# Reshaping a minibinder against a radical SAM domain protein

The starting design is an 83-residue minibinder that meets its target, a radical SAM domain protein, with three helices and a long loop.

Starting binder: RPPITAEEMAAQVRLFRELSPEAQDAIVRALQEAERRGEIDFAALFGFFPDDPDPQQDPLALIVLALRQLGLDPPEVFAALRR

Target, possibly one domain of a larger protein: MEDILYTYGKNLYVNLTNRCPCNCTFCIRSQKQGLGSAETLWLDHDPSADEVIAAFQAYRLEVFEELIFCGYGEPFCALDNMLAVCRYIRSVSDIKIRVNTNGLGDLINGRETPPLLIGLVDTVSVSLNAPDAQSYLEVTRPSFGIQSFDAMVDFAARCKAASLNTVFSIVDVLPAEEIEACKRLSEQTKIPLRIRHFSGKDA

Predicted structure:
């Protein structure tokens, strides 16, 4: 059984696809994978919108704070299914919907995608991961090459222009000078920066 | 072994990022193989992020944690591969 939906903390997550245009240097999962019963976030195939919608029957949406599109693959690789799922969720719930994305959705789909999210998605979290085009190329290894960083920034700006709640996201384990450069990009674009803090939990 | 602090994690991530692409890929492949053998539980390692997991972004830190779960010292591993 594939884990199309999974829970963590107060949120319900939606896993639409294994596909992604990036070969990130830090990606420790492969398209072949074995993680116990998870077999885990690695899907056997992209589920149809109907399969995803059917999976929601096992959940009471009102107990979660957000519904989040996030898995090992890039949600914008399954754009039509993502939108169909969003339309279903809007018909049965007021739950906030967030998409975690690498920001390459316009390149992936060959079109301007942010307008399609209006009325469906509440928050677009764009993974910044590096503060400039060369570093982004080296870290994320996108199939679209050097233009990917600017496309990601433009995608985020278009989401903001469409009045979607838009944030850049980084983890605080980046080099300090890169974190500062990301803060400057946030100021320049007027897109808030969410710094996700690594917790060094004791034990 | 004491828990790694955020400052130690950032320093070790920097060391990983300074490796050649070939060395980075070799480490990732070795960790993927160790997971397939059941020697690493990556699902448990995502618990080091406070609010929510992000499988696309979090692996940056998980490489260091996975090496530690195998009983290795990441700075020593990275230093050996720089040569």
């Amino acid at each position: 059984m594939e884990d199309i939906l999974y829970t963590y903390g107060k949120n319900l997550y939606v896993n639409l696809t294994n596909r992604c245009p990036c070969n990130c240097t830090f990606c420790i999962r492969s398209q072949k994978q074995g993680l116990g019963s998870a077999e885990t976030l690695w899907l056997d195939h992209d589920p149809s919108a109907d399969e995803v919608i059917a999976a929601f029957q096992a959940y009471r949406l009102e107990v979660f704070e957000e519904l989040i599109f996030c898995g090992y693959g890039e949600p914008f690789c399954a754009l039509d299914n993502m939108l169909a799922v969003c339309r279903y969720i809007r018909s049965v719930s007021d739950i906030k919907i967030r998409v975690n994305t690498n920001g390459l959705g316009d390149l992936i789909n060959g079109r301007e995608t942010p307008p399609l999210l209006i009325g469906l998605v509440d928050t677009v979290s764009v993974s910044l991961n590096a503060p400039d085009a060369q570093s982004y190329l080296e870290v994320t290894r996108p199939s679209f090459g050097i233009q990917s960083f600017d496309a990601m920034v433009d995608f985020a700006a278009r989401c903001k222009a469409a009045s979607l709640n838009t944030v850049f996201s980084i983890v605080d384990v980046l080099p300090a000078e890169e974190i500062e450069a990301c803060k400057r990009l946030s100021e320049q674009t007027k897109i808030p920066l969410r710094i996700r803090h690594f917790s060094g939990k004791d034990a | 072994r004491p828990p790694i602090t955020a400052e130690e994690m950032a320093a070790q991530v920097r060391l990983f990022r300074e490796l050649s692409p070939e060395a980075q890929d070799a480490i990732v492949r070795a960790l993927q193989e160790a997971e397939r053998r059941g020697e690493i539980d990556f699902a448990a390692l995502f618990g080091f992020f406070p609010d929510d997991p992000d499988p696309q972004q979090d692996p940056l830190a998980l490489i260091v944690l996975a090496l530690r779960q195998l009983g290795l010292d990441p700075p020593e591993v990275f230093a050996a591969l720089r040569r």

The binder's first helix lies against target V173 and forms salt bridges with target E177 and E178, while its second reaches target I28 and R141. The long loop rests F48 and F49 on target F198 and pairs D52 with target R98 and R194. The third helix begins with polar residues, among them Q57, which hydrogen-bonds to target N129, S169 and R196.

All structures here, and all verdicts on whether binding rises, falls or holds, are computed rather than measured. Each trial makes substitutions in the incumbent, the best binder so far.

## Trial 1: A10G and D51N

Binder A10, in the first helix, rests on target V173, and loop residue D51 grazes target Y13. Together the substitutions are predicted to be harmless but offer no clear gain, so the starting design remains the incumbent.

G10 makes a backbone hydrogen bond with target V173, while N51 only brushes target Y8 and Y13. The new bond may offset the lost side-chain packing.

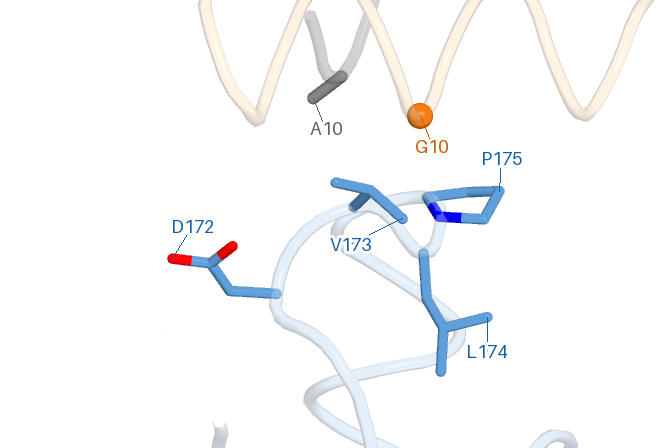
A10G beside target D172, V173, L174 and P175, with the old side chain gray, the new one orange and target residues blue. Only one of the repeated predictions is pictured each time, with dashes for its possible hydrogen bonds; the discussion ignores those that don't recur across predictions.

## Trial 2: Q56R

At the start of the third helix, binder Q56 hydrogen-bonds to the backbone of target G73. Arginine here is predicted to strengthen binding, and Q56R is carried forward.

R56 bonds to the backbones of target G71, G73 and N100, lies against target Y72 and forms a salt bridge with target E74. Its long, positive side chain probably suits a site that combines backbone carbonyls with an acid.

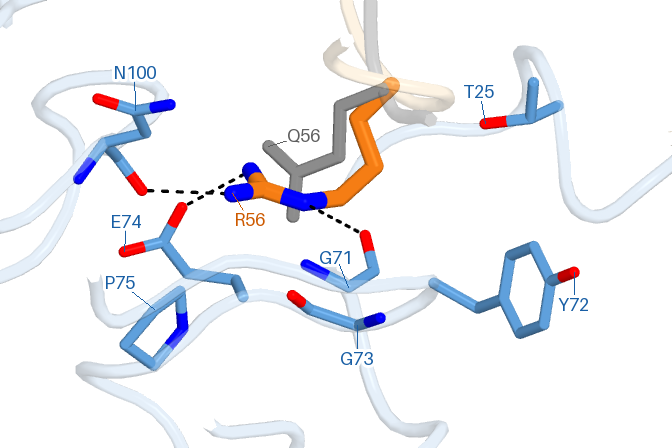
Q56R among target G71, Y72, G73, E74 and N100.

## Trial 3: P50D and L60P

In the incumbent, loop residue P50 touches target S199, and third-helix L60 touches target V139. The calculation favors the pair, and both substitutions join the incumbent.

D50 lies against target R196 and H197 and hydrogen-bonds to the latter's backbone, while P60 meets target F26. The new bond may steady the loop, although this trial cannot divide the credit.

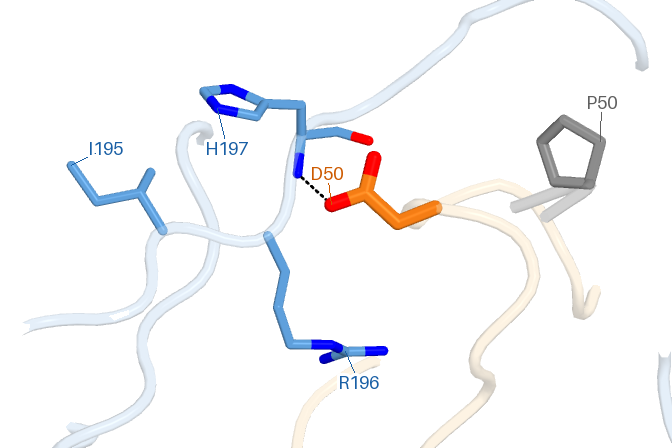
P50D near target I195, R196 and H197, with the old binder overlaid on the new pose.

## Trial 4: F46W

Binder F46, in the long loop, makes only glancing contact with target Y8. Tryptophan is computed to be strongly unfavorable, so phenylalanine stays.

W46 reaches target L35 and bonds to the backbone of target G34, but binder F49 loses its packing against target V173, R196 and H197. The larger ring may gain its contacts by pulling the loop from a better position.

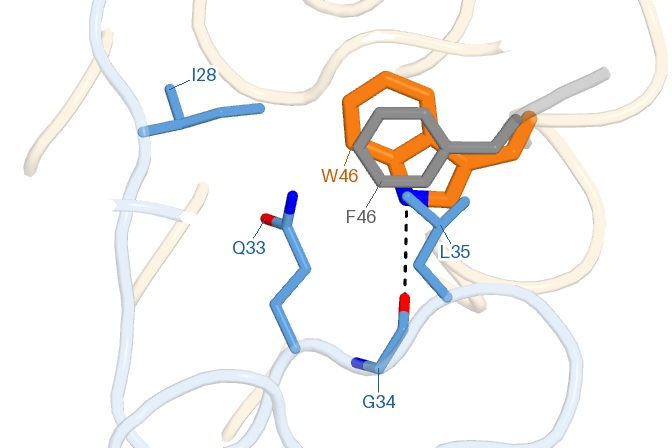
F46W with target I28, Q33, G34 and L35.

## Trial 5: D50S

Serine replaces binder D50, which lies against target R196 and bonds to the backbone of target H197. The modelled interaction gets weaker, and the incumbent stands.

S50 only skims target Y8 and R196, and the hydrogen bond is gone. Serine may be too short to make it, and also lacks a negative charge to complement the nearby arginine.

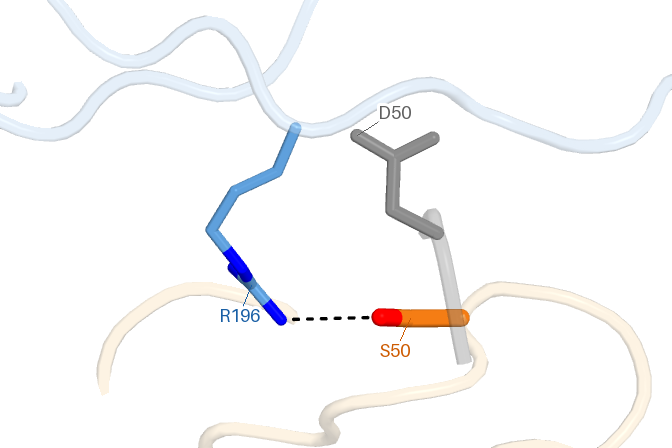
D50S beside target R196, with the old binder overlaid on the new pose.

## Trial 6: D50Y

The same binder aspartate, beside target R196 and H197, now becomes tyrosine. This is disfavored by the calculation, and D50 is retained.

Y50 presses against target V171, H197 and F198 without making the backbone bond. As with serine, binder F49 loses packing against target V173 and R196. Both results suggest that aspartate helps position the loop in a way that added bulk cannot replace.

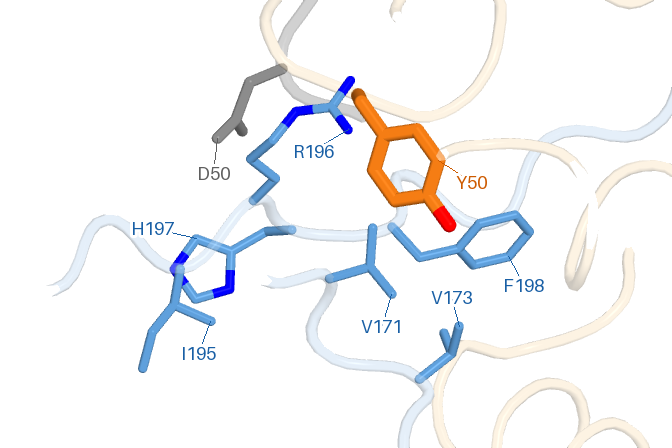
D50Y among target V171, R196, H197 and F198.

## Trial 7: A61V and R68N

Both positions lie in the binder's third helix, where A61 grazes target V173 and R68 has no lasting target contact. The pair is predicted to weaken binding and is dropped.

V61 reaches target F198 as binder L65 loses that contact, and N68 finds no steady partner. Valine may displace a useful neighbor, but either substitution could be responsible.

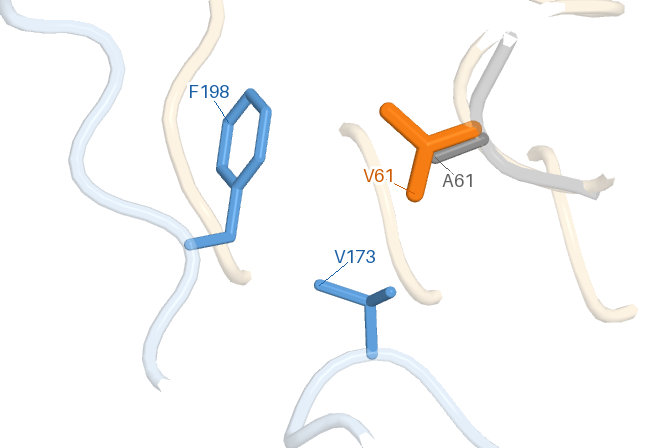
A61V near target V173 and F198.

## Trial 8: F49H

Binder loop residue F49 nestles against target V171, V173, R196, H197 and F198. Histidine is predicted to be harmful and is not kept.

Of that packing, H49 preserves only the contact with target R196, though its backbone bonds to target S199. Binder D50 also loses its bond to target H197. A smaller, more polar ring probably fills this largely hydrophobic patch less well.

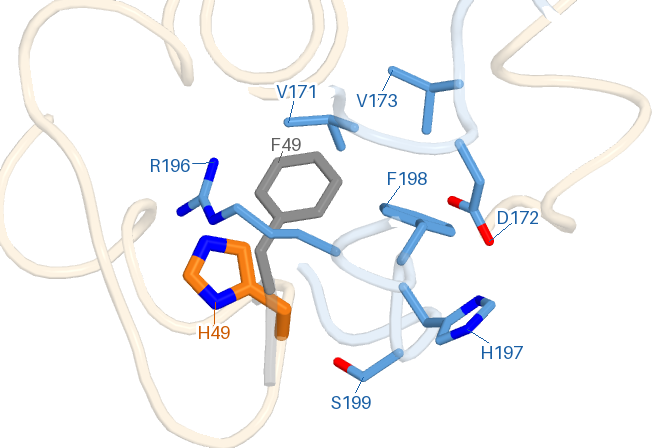
F49H with target V171, V173 and R196 through S199.

## Trial 9: I4M and R56D

Near the binder's N terminus, I4 rests on target F198, while binder R56 pairs with target E74 and bonds to nearby backbone. The modelled interaction gets much weaker, and neither substitution is adopted.

M4 scarcely reaches target F198, and D56 places a negative charge beside target E74. Exchanging attraction for repulsion is a likely cause, consistent with trial 2, although I4M may contribute.

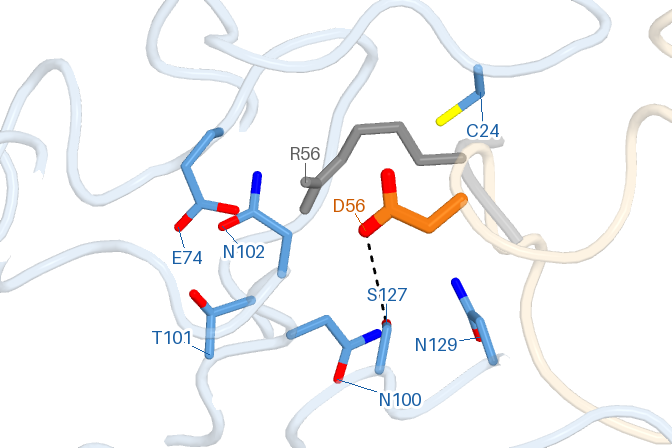
R56D near target E74, N100, T101 and N102.

## Trial 10: P59T

Early in the third helix, binder P59 contacts target F26 and I28. Threonine is computed to be favorable, and P59T enters the incumbent.

T59 keeps the contact with target F26. Binder R56 now lies against target E74 but gives up its bonds to target G71 and G73. Removing proline's rigid ring may let the helix settle differently, but the contacts do not clearly explain the gain.

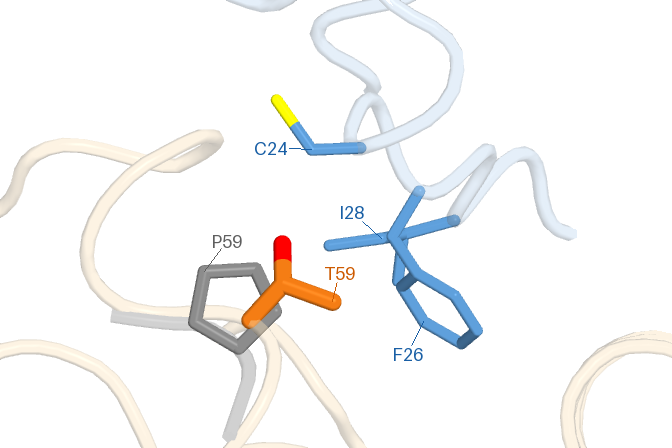
P59T beside target C24, F26 and I28.

## Trial 11: F48T

Binder loop residue F48 touches target F198 and hydrogen-bonds through its backbone to target S199. Predicted binding is essentially unchanged with threonine, and the incumbent keeps F48.

T48 preserves both the packing and the bonds. This position seems to work mainly through its backbone, with little need for an aromatic ring.

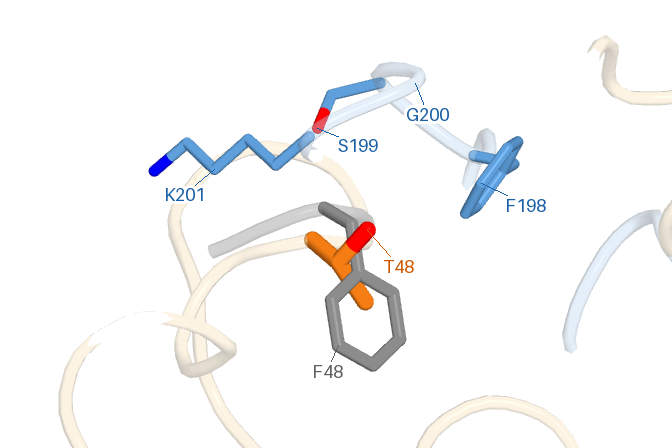
F48T alongside target F198, S199, G200 and K201.

## Trial 12: Q57E and T59M

In the third helix, binder Q57 bonds to target N129, S169 and R196, and binder T59 touches target F26. The calculation strongly disfavors the pair, which is discarded.

E57 bonds to target S127 and S169 and forms a salt bridge with target R196, but loses the bonds to target N129 and the S169 backbone. M59 spreads across target F26, C27 and I28. Glutamate's lack of a hydrogen-bond donor, methionine's bulk, or both could be to blame.

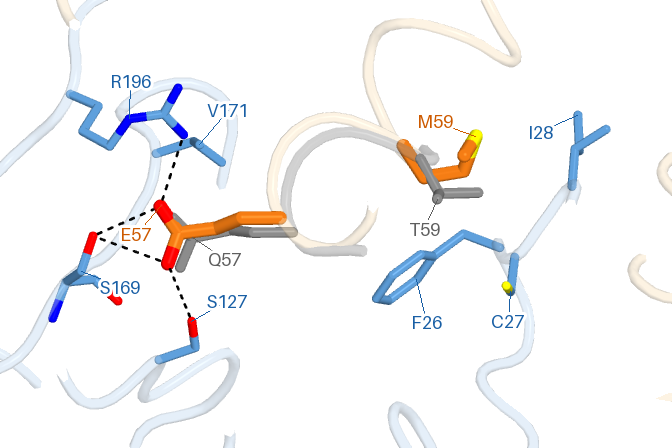
Q57E and T59M with target F26, C27, I28, S127, S169 and R196.

## Trial 13: R14Y and D25E

First-helix R14 forms a salt bridge with target E177, and second-helix D25 forms one with target R141. These substitutions are predicted to weaken binding greatly, leaving the incumbent in place.

Both bridges disappear: Y14 keeps only the packing against target P175, and E25 hardly meets target R141. Their loss plausibly explains the result, in unknown shares. Preserving a charge does not guarantee preserving its salt bridge.

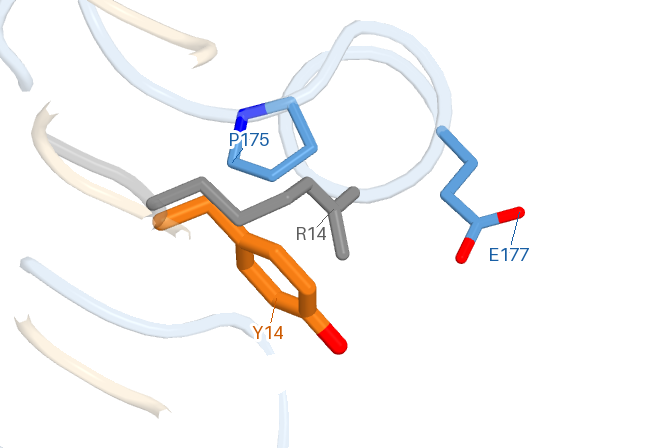
R14Y near target P175 and E177.

## Trial 14: P21Y

Binder P21, in the second helix, lightly touches target R141. Tyrosine is computed to be highly unfavorable, so proline remains.

Y21 lies against target R141, but binder A6 loses target F198, and binder F49 loses target V173 and R196. The large ring may shift how the whole binder sits.

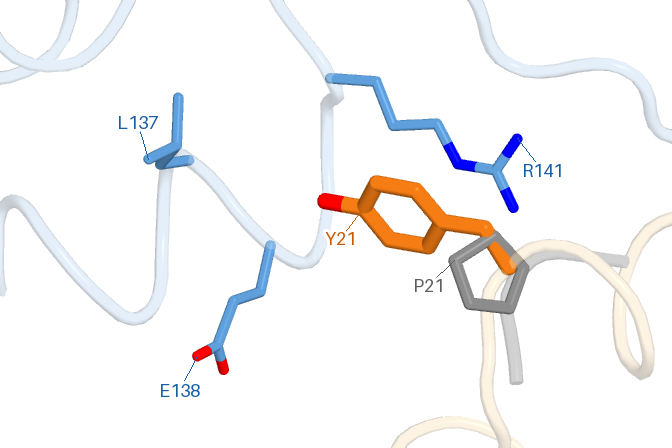
P21Y beside target L137, E138 and R141.

## Trial 15: E35S

Farther along the second helix, binder E35 brushes target S30. With serine the modelled interaction becomes far weaker, and the substitution is set aside.

S35 gains a hydrogen bond to target Q33, while binder A6, F46 and F49 lose contacts elsewhere. The local changes do not explain so large a penalty.

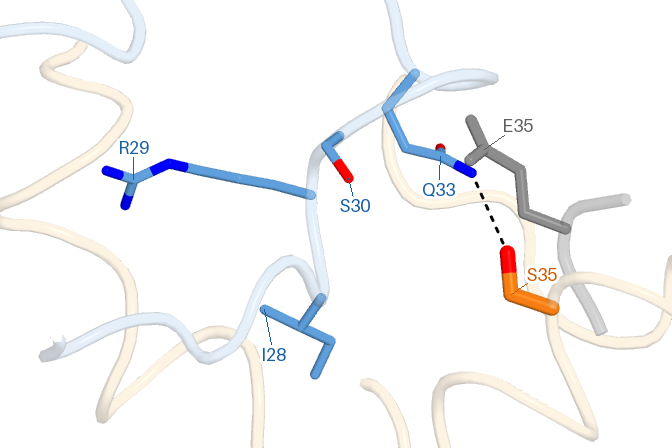
E35S with target I28, R29, S30 and Q33.

## Trial 16: D52H and R68F

Binder loop residue D52 forms salt bridges with target R98 and R194 and bonds to target Y13. Third-helix R68 now grazes target A203. The combination is predicted to be harmful and is not carried forward.

H52 bonds to target Y6 and contacts target Y8, Y13 and L35, but makes neither bridge. F68 has no steady partner. Losing the acid that pairs with both arginines is a plausible cost, though its effect is not isolated.

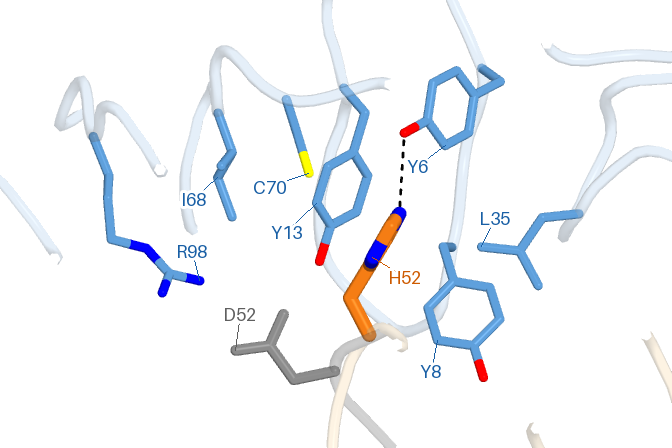
D52H among target Y6, Y8, Y13, L35 and R98.

## Trial 17: T59F

Binder T59 sits against target F26 from the third helix. Phenylalanine is heavily disfavored by the calculation, and threonine stays.

F59 contacts target F26, C27, I28, R29 and Y72, yet the binder's loop loses backbone bonds to target Y8 and H197. A bulky residue here may wedge the partners apart elsewhere, which would also fit the result for the pair containing T59M.

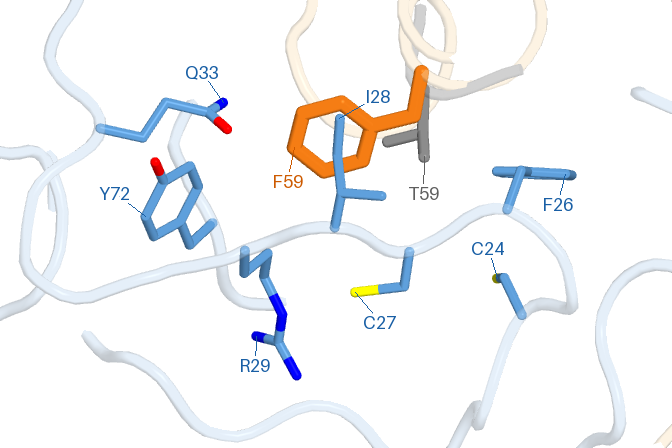
T59F among target F26, C27, I28, R29 and Y72.

## Trial 18: R68M

Binder R68, in the third helix, has only slight contact with target A203. Methionine is predicted to weaken binding sharply, so arginine is kept.

M68 makes no lasting target contact, and the cause is unclear. Binder A6, F46 and F49 lose contacts, but the same losses accompany several unrelated substitutions and say little about this position.

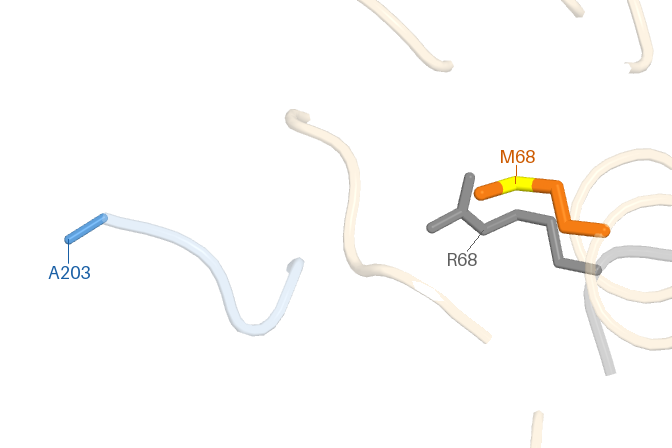
R68M near target A203.

## The resulting design

The best design is the incumbent from trial 10. It carries P50D, Q56R, P59T and L60P, has a confidently modelled interface, and is computed to be far more favorable than the start.

Final binder: RPPITAEEMAAQVRLFRELSPEAQDAIVRALQEAERRGEIDFAALFGFFDDDPDPRQDTPALIVLALRQLGLDPPEVFAALRR

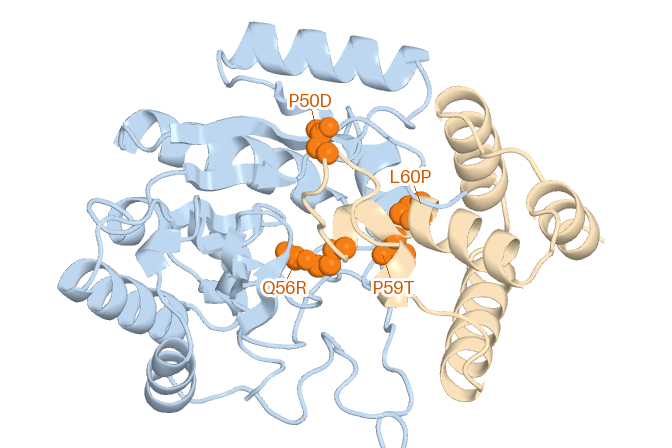
The final complex, with the target pale blue, the binder pale orange and side chains that differ from the start as orange spheres.

## What this target wants from a binder

The predictions favor a polar center with matched charges. Binder position 56 is best served by arginine, facing target E74, and position 50 by aspartate, bonding to the backbone of target H197. They also support keeping binder Q57 in its hydrogen-bond network and binder R14, D25 and D52 in their salt bridges, although that evidence comes from paired substitutions.

Around this center, the calculations prefer a hydrophobic ring at binder position 49, against target V171, V173 and F198, and a compact threonine at position 59, against target F26. Position 48 accepts threonine with its backbone bonds intact.

The predictions argue against an acid near target E74, against larger aromatic side chains at binder positions 21, 46, 50 and 59, and, for unclear reasons, against replacing binder E35 or R68. Added contacts at one site often come with weaker predicted binding when the loop around binder F49 loses part of its hold.